Sequence edits in a minibinder against an ABC transporter permease

The starting design was an 86-residue helical minibinder directed at an ABC transporter permease from Alphaproteobacteria, whose sequence here may represent a single domain.

Target sequence: MGTILNVYKVTDEDRRLVEEFRGNPNGHHSKDLQRLLNLFRGEDIEGKYIVLCNKPYKEWELGQTTGIGKPMKRLGIKYTNLNDAEWDVFKRRWKRHAGATLK

Starting design: MAELSKEEVKAKVKEILDELIDVFEEGKDGEEAKKARRAAKNNFEERVYTYLPEDEVKEFIAKVYDAKTKEEIEKVADDIIKKFLP

Modelled complex:
């Protein structure tokens, strides 16, 4: 299984994927990194961290899901650089799935 | 300028829509297909909210979650393209 359901045991492969993402959050991603991101994004749980568009092309805000098709909870944390927002969300998702903090 | 170009956003949104549509391949049924489609809808919602304002797109997101066929997903995709990516 190519998922990270084993949140208590981070592998060397997982660490390489984290480094790839940090270096290029919005660029072209390897198949393995895209699979990991799709796993994070494809969950239908409440409280999933996401990046929300506030002003197209210019401003983003962190949010959390509140249920399928329900309004997003906005956290008040804003960015003018999409890469910074994407990295913040990735760190929060990683903490939840892997049980470790990224710096 | 640190602006995402309008063309870059259009390309990303079209890519996201194509990925969603592809999960509805003709002839695939069963629990694995249902799980993949559910996950693809969740992925689509997150990614589209990164590029398009929630208040303007949420009604289309509801239609995506209600859609059961490739034709229904393609209709919603066409509507999104017409409204946001003219």
């Amino acid at each position: 299984m190519g998922t990270i359901l084993n949140v208590y045991k981070v592998t060397d492969e997982d660490r390489r994927l984290v480094e790839e993402f940090r270096g290029n959050p919005n660029g072209h991603h390897s198949k393995d990194l895209q699979r990991l991101l799709n796993l994070f994004r494809g969950e239908d749980i409440e409280g999933k961290y996401i990046v929300l568009c506030n002003k197209p092309y210019k401003e983003w805000e962190l949010g959390q899901t509140t249920g399928i098709g329900k309004p997003m909870k906005r956290l008040g944390i804003k960015y003018t650089n999409l890469n910074d927002a994407e990295w913040d969300v990735f760190k929060r998702r990683w903490k939840r799935h892997a049980g470790a903090t990224l710096k | 300028m640190a602006e995402l170009s309008k063309e870059e956003v259009k390309a990303k949104v079209k890519e996201i829509l194509d990925e969603l549509i592809d999960v509805f391949e003709e002839g695939k049924d069963g629990e694995e297909a249902k799980k993949a489609r559910r996950a693809a809808k969740n992925n689509f919602e997150e990614r589209v909210y990164t590029y398009l304002p929630e208040d303007e797109v949420k009604e289309f997101i509801a239609k995506v979650y209600d859609a059961k066929t490739k034709e229904e997903i393609e209709k919603v995709a066409d509507d999104i393209i017409k409204k946001f990516l003219p």

All structures and outcomes were computed by structure prediction, and none was measured.

The binder's second helix lay across the target. Its Arg38 paired with target Asp44, and its Glu46 with target Arg41 and Arg93, while its Tyr49 and Thr50 hydrogen-bonded to the target strands at Val51, Cys53 and Trp60. Near the binder's N-terminus, Leu4 rested on target Trp60 and Leu82, and Lys6 and Val9 on target Tyr57. From the third helix, Glu54 reached target Met72 and Arg74, and Tyr65 met target Ile68. Each variant was made from the current lead, the best design up to that point, and compared with it.

1. The predicted outcome of Lys6Tyr, in the first helix, was no real change in engagement of the target. The new ring packed against target Tyr57, as the lysine had, so either side chain apparently supplied enough nonpolar surface. The salt bridges from binder Arg38 to target Asp44 and from binder Glu46 to target Arg93 lapsed without evident cost. The edit was not kept.

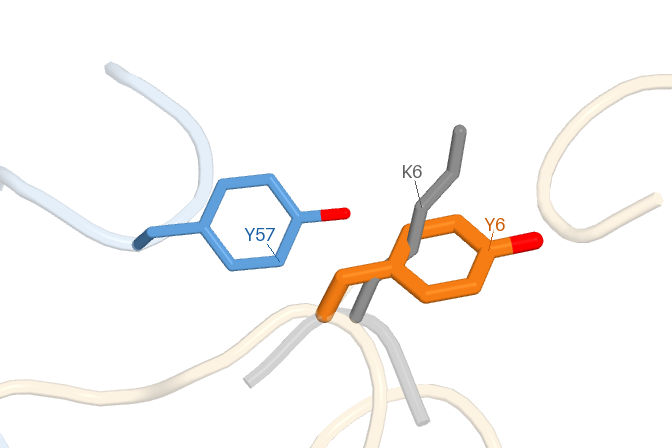
Lys6Tyr beside target Tyr57, with the old side chain gray, the new one orange and target residues blue. Here and below, any dashes link polar atoms that lie close in one sampled model; the text goes by what most predictions agree on, which may be fewer bonds.

2. The Glu46Asp variant was predicted to be a stronger binder than the starting design. Like the glutamate, this second-helix aspartate packed on target Arg41 and Ile50 and formed salt bridges with Arg41 and Arg93. The unchanged contacts did not explain the gain, although a shorter, less flexible acid may have fitted this basic site better. The variant became the current lead.

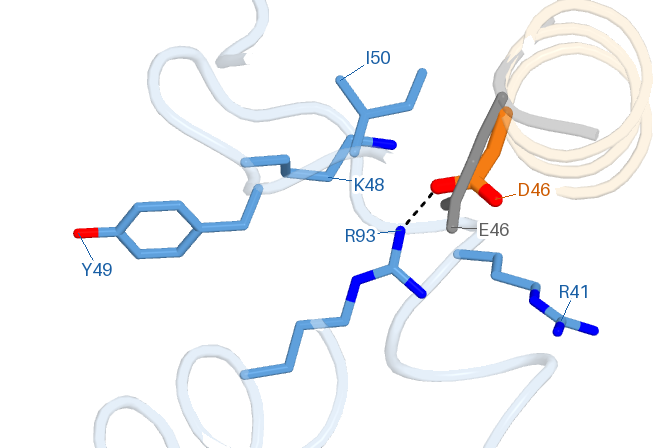
Glu46Asp with target Arg41, Lys48, Ile50 and Arg93.

3. Arg38Glu, in the second helix, appeared to compromise predicted binding. The arginine had lain against target Asp44 in a salt bridge, whereas the glutamate found no lasting partner. Binder Asp46 also exchanged target Arg41 for Lys48. Since the Asp44 bridge had lapsed harmlessly in variant 1, repulsion between the two acids was a plausible cause. Arg38 was retained.

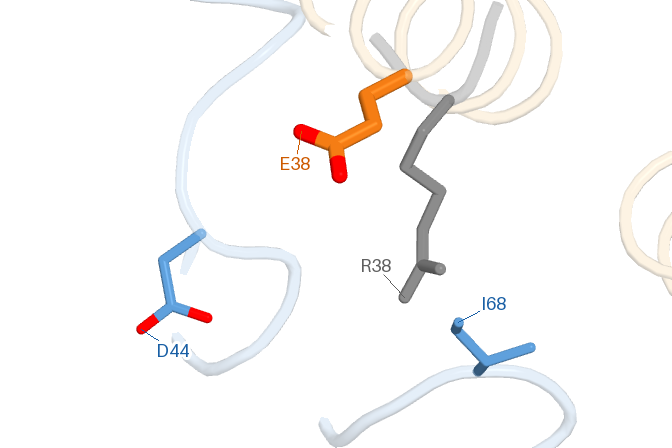
Arg38Glu with target Asp44 and Ile68.

4. With Met1Ser, the binder was expected to hold the target more strongly. Neither the methionine nor the small, polar serine made a persistent contact from the tip of the N-terminal loop, so the interface offered no explanation. The edit joined Asp46 in the current lead.

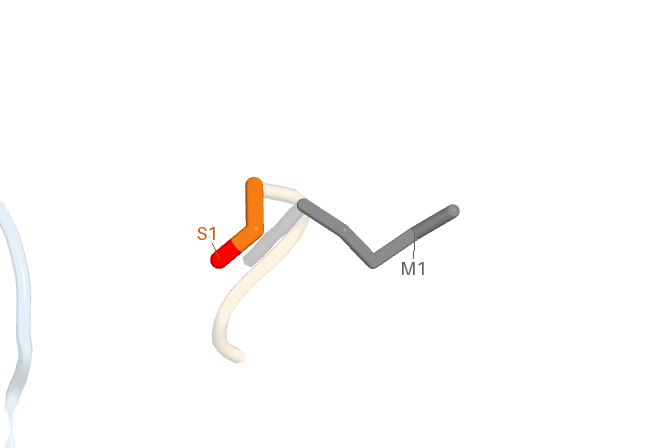
Met1Ser, with no target residue near enough to be drawn.

5. For predicted binding, Tyr65Phe was inconsequential. Both rings packed from the third helix onto target Ile68, suggesting that this hydrophobic contact had no need of the hydroxyl. Binder Asn42 gained packing on target Asp44, and binder Asn43 a backbone hydrogen bond with target Arg41, but the current lead stood.

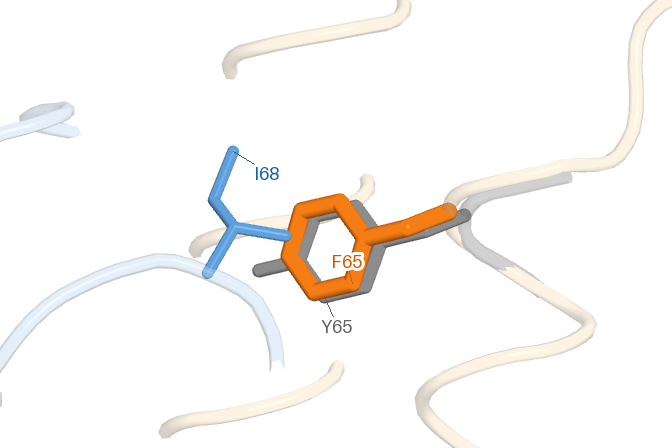
Tyr65Phe against target Ile68.

6. The modelled grip of the Lys35Leu variant neither tightened nor loosened. The second-helix lysine had no stable partner, while the leucine packed on target Leu5. The binder's N-terminal loop gained contacts with target Tyr57 and Lys58, but its second helix lost interactions with target Arg41, Gly42 and Asp44. Gains and losses may have cancelled, and the edit was set aside.

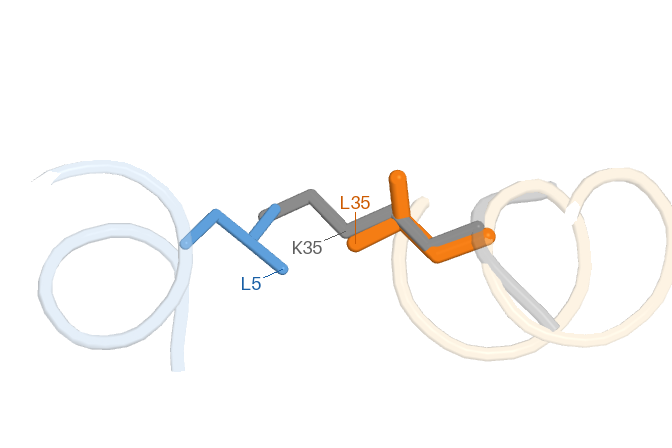
Lys35Leu near target Leu5, with the old binder superimposed on the new pose.

7. The computed outcome of Thr50Trp, in the second helix, was a loss of engagement. Threonine had hydrogen-bonded to the backbone of target Val51 and packed on Val51 and Leu82. Tryptophan kept that packing and the main-chain bond to target Trp60, added packing on Asn26 and Glu86, and hydrogen-bonded to Glu86, but gave up the bond to Val51. Binder Lys12, Asn42 and Asn43 also lost contacts. The bulky ring seemed a poor substitute for a small hydroxyl-bearing side chain at the strand, and Thr50 stayed.

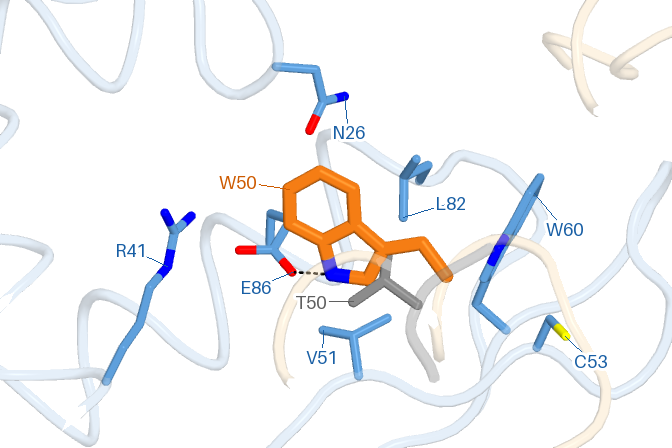
Thr50Trp among target Asn26, Val51, Trp60, Leu82 and Glu86.

8. The variant combining Val9His and Glu45Asp was predicted to be a weaker binder than the current lead. In the first helix, histidine packed on target Tyr57 as valine had. In the second, the shorter aspartate no longer reached target Met72. Binder Asn43 gained hydrogen bonds to target Gln34 and Arg41, while binder Arg38 lost its bridge to target Asp44. The cost could not be assigned to either edit, and both were dropped.

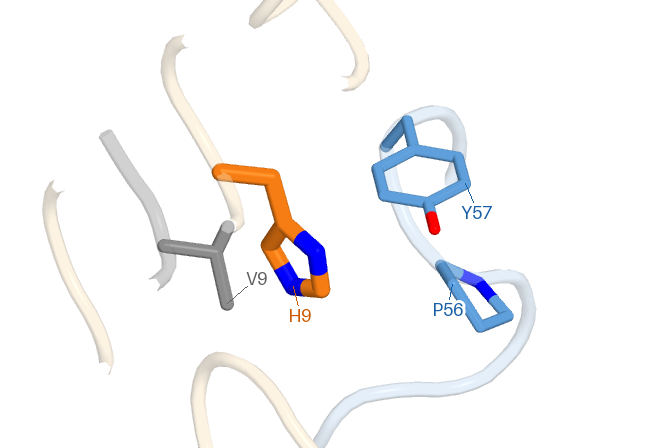
Val9His beside target Pro56 and Tyr57.

9. Leu4Phe, in the N-terminal loop, appeared neutral for predicted binding. Phenylalanine took over leucine's packing on target Leu82, suggesting that either large hydrophobe could serve. Binder Asp46 switched from target Arg41 to Lys48, and binder Tyr51 left target Leu82. The current lead kept Leu4.

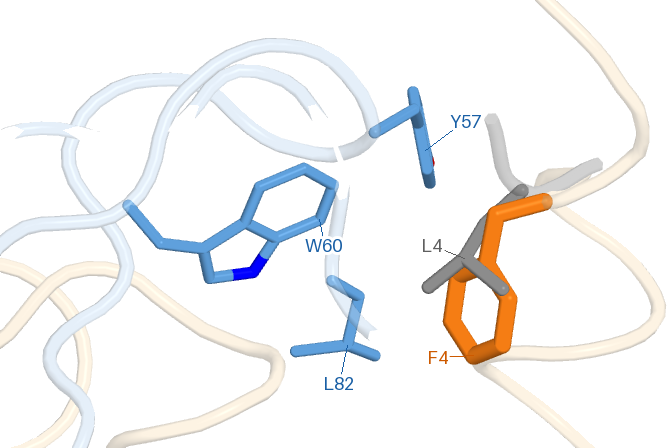
Leu4Phe with target Tyr57, Trp60 and Leu82.

10. Edited by Glu54Asp, the binder was expected to bind about as strongly as before. The shorter third-helix acid still packed on target Met72 and paired with Arg74, though it lost the hydrogen bond to the Met72 backbone. That bond therefore looked dispensable, unless new contacts from the binder's N-terminal loop to target Tyr57 and Lys58 compensated. The edit was not adopted.

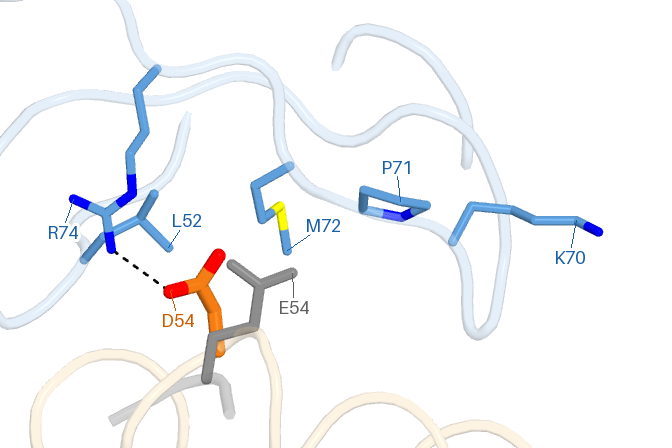
Glu54Asp with target Leu52, Met72 and Arg74.

11. For modelled binding, Glu3Ile made little difference. The glutamate in the N-terminal loop had made no regular contact, and the isoleucine only grazed target Tyr57. A hydrophobic side chain apparently found little to bury itself against here, and the current lead was unchanged.

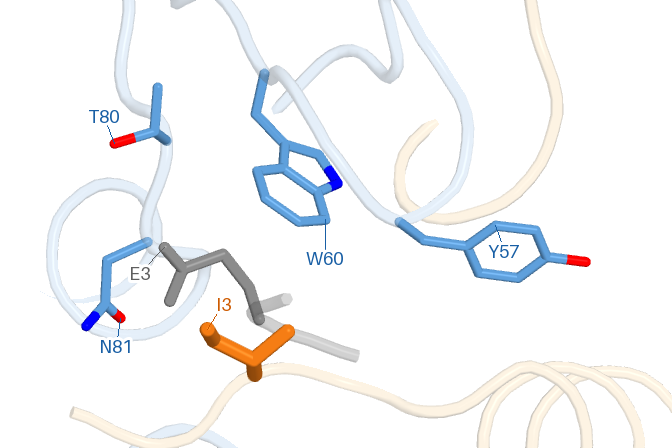
Glu3Ile near target Tyr57, Trp60, Thr80 and Asn81.

12. The predicted grip of the Leu4Thr variant loosened. The threonine packed on target Trp60 in place of Leu82. Farther away, binder Thr50 lost its hydrogen bond to target Val51, and binder Glu45 left target Met72. Given the tolerance for phenylalanine, this loop position probably needed a larger, more hydrophobic side chain than threonine. The edit was discarded.

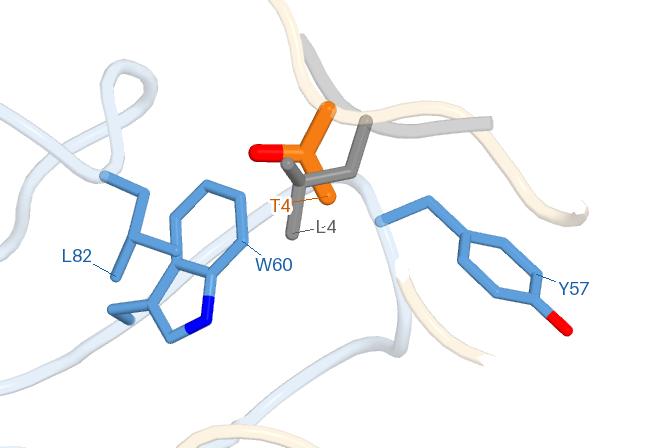
Leu4Thr with target Tyr57, Trp60 and Leu82.

13. The predicted outcome of Glu3Asn together with Ser5Thr was improved engagement. Where the glutamate had been idle, asparagine hydrogen-bonded to the backbone of target Tyr57, Thr80 and Leu82 and packed on Trp60. Thr5, like the serine, only brushed target Tyr57, while binder Leu4 gained packing on target Asn26. An amide can both donate and accept hydrogen bonds, which may have anchored the loop as isoleucine could not, but neither edit was tested alone. Both entered the current lead.

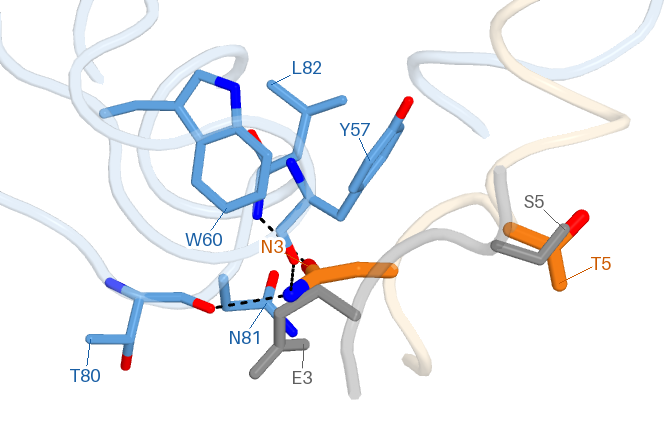
Glu3Asn and Ser5Thr with target Tyr57, Trp60, Thr80, Asn81 and Leu82.

14. The Thr50Lys variant, set against the current lead, was a weaker binder in the prediction. Lysine formed a salt bridge with target Glu86 and a hydrogen bond to Asn26, but brought its charge close to Arg41. Like tryptophan, it forfeited the hydrogen bond to the backbone of target Val51. The shared result suggested that reaching Glu86 could not make up for threonine's close fit to the strand. Thr50 was again retained.

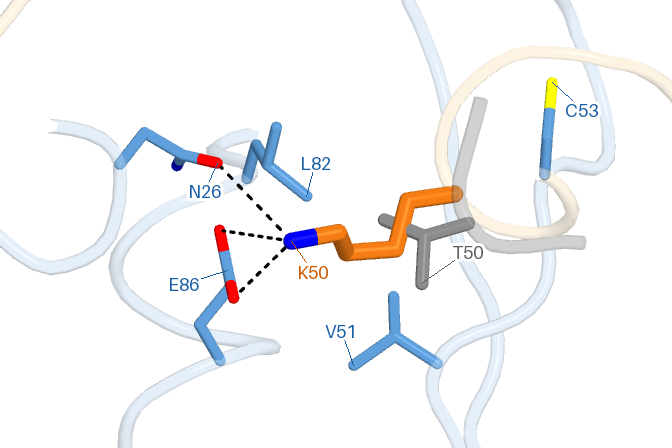
Thr50Lys among target Asn26, Val51, Leu82 and Glu86.

15. Ala39Lys and Lys58Ala together appeared to leave predicted binding unchanged. In the second helix, Lys39 only skimmed target Gly42, as the alanine had. In the third, position 58 made no sustained contact with either side chain. Their marginal placement probably accounted for the tolerance. Binder Tyr65 gained packing on target Gly69, and binder Asp46 lost its bridge to target Arg41. Neither edit was kept.

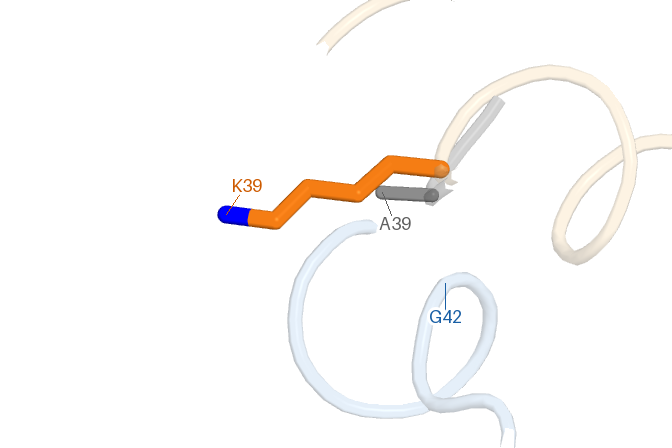
Ala39Lys beside target Gly42.

16. Carrying both Tyr51Thr and Pro53Tyr, the binder was expected to bind less strongly. At the end of the second helix, Tyr51 had hydrogen-bonded to target Asn26, whereas threonine scarcely reached Cys53. In the following loop, Pro53 had packed on target Cys53 and Pro56, whereas tyrosine lay on Asn54. Binder Leu4 and Lys12 also lost hold of target Asn26. Either the lost Asn26 contacts or the removal of a rigid proline could have mattered, and the pair was rejected.

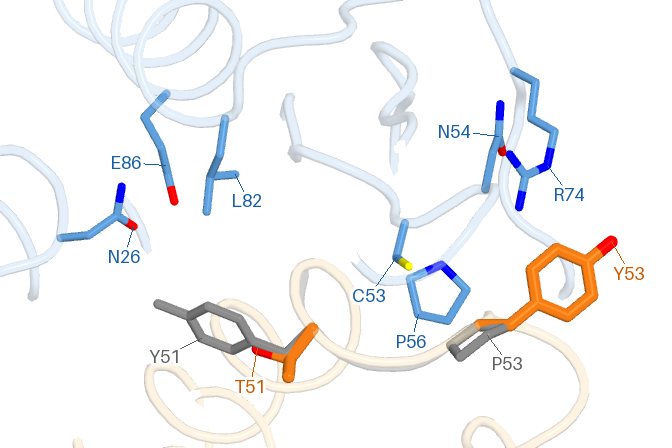
Tyr51Thr and Pro53Tyr with target Asn26, Cys53, Asn54 and Pro56.

17. For predicted binding, Leu52Pro was harmful. Both residues made only glancing contact with target Cys53, yet binder Leu4 and Tyr51 lost target Asn26, and binder Asp46 lost its packing on target Ile50. Proline restricts the backbone and lacks an amide hydrogen, so it may have distorted the turn out of the second helix. Leu52 remained.

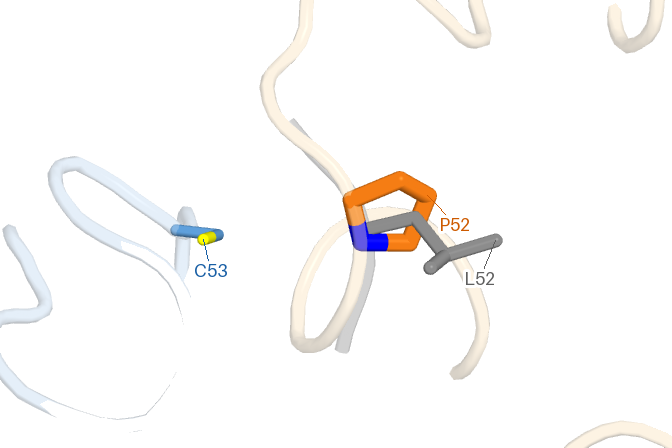
Leu52Pro beside target Cys53.

18. The modelled grip of the Asp46Arg variant loosened greatly. In the current lead, the aspartate had formed salt bridges with target Arg41, Lys48 and Arg93. Arginine lost all of these and the packing on target Ile50, instead bonding to the Arg41 backbone and lying against Lys48 and Thr65. Binder Asn42 and Asn43 lost hydrogen bonds too. A long, positive side chain was most likely repelled by a site that had accepted both acids, and Asp46 was kept.

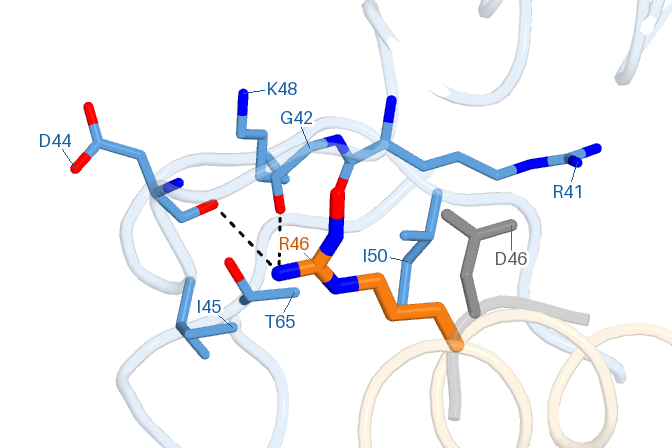
Asp46Arg with target Arg41, Lys48, Ile50 and Thr65.

19. The computed outcome of Ala39Lys alone was no appreciable change. The lysine again made only light contact with target Gly42, and binder Asp46 again lost its bridge to target Arg41. The match with variant 15 suggested that Lys58Ala had also mattered little. The current lead stood.

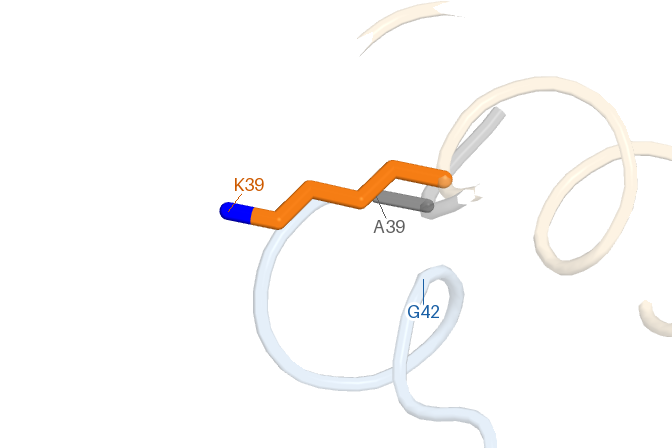
Ala39Lys next to target Gly42.

The best design overall was variant 13, carrying Met1Ser, Glu3Asn, Ser5Thr and Glu46Asp. It was predicted to bind far better than the starting design, through a confidently modelled interface in which the backbone of binder Ser1 also hydrogen-bonded to target Asn81.

Final design: SANLTKEEVKAKVKEILDELIDVFEEGKDGEEAKKARRAAKNNFEDRVYTYLPEDEVKEFIAKVYDAKTKEEIEKVADDIIKKFLP

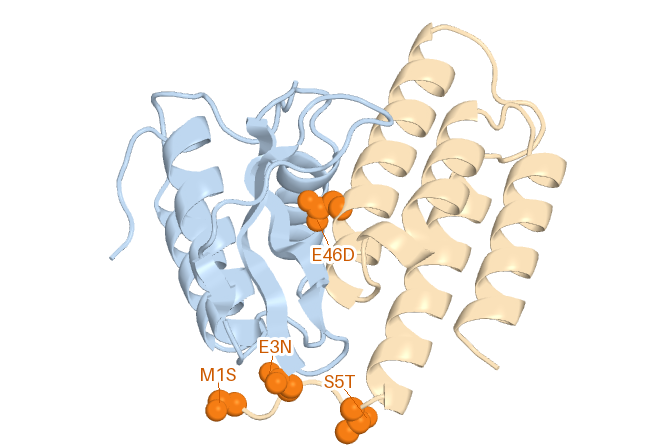
The final complex, with the target pale blue, the binder pale orange and the side chains that differ from the start as orange spheres.

The predictions favored a binder built around its second helix. Position 46 called for an acid, preferably aspartate, facing target Arg41, Lys48 and Arg93. At position 50, threonine bonded to the target strand at Val51 was preferred, next to Tyr49, which was never varied. Arginine suited position 38, opposite target Asp44. In the N-terminal loop, the predictions favored leucine or phenylalanine at position 4 against target Leu82, serine over methionine at position 1, and Asn3 with Thr5, the asparagine bonding to the target's backbone. Either aromatic residue tried served at position 65 and either acid at 54, while positions 6, 35, 39 and 58 tolerated the changes made.

The predictions argued most strongly against a positive charge at position 46. They also disfavored an acid at 38, long or bulky side chains at 50, a small polar residue at 4, proline at 52, and the pairs Val9His with Glu45Asp and Tyr51Thr with Pro53Tyr.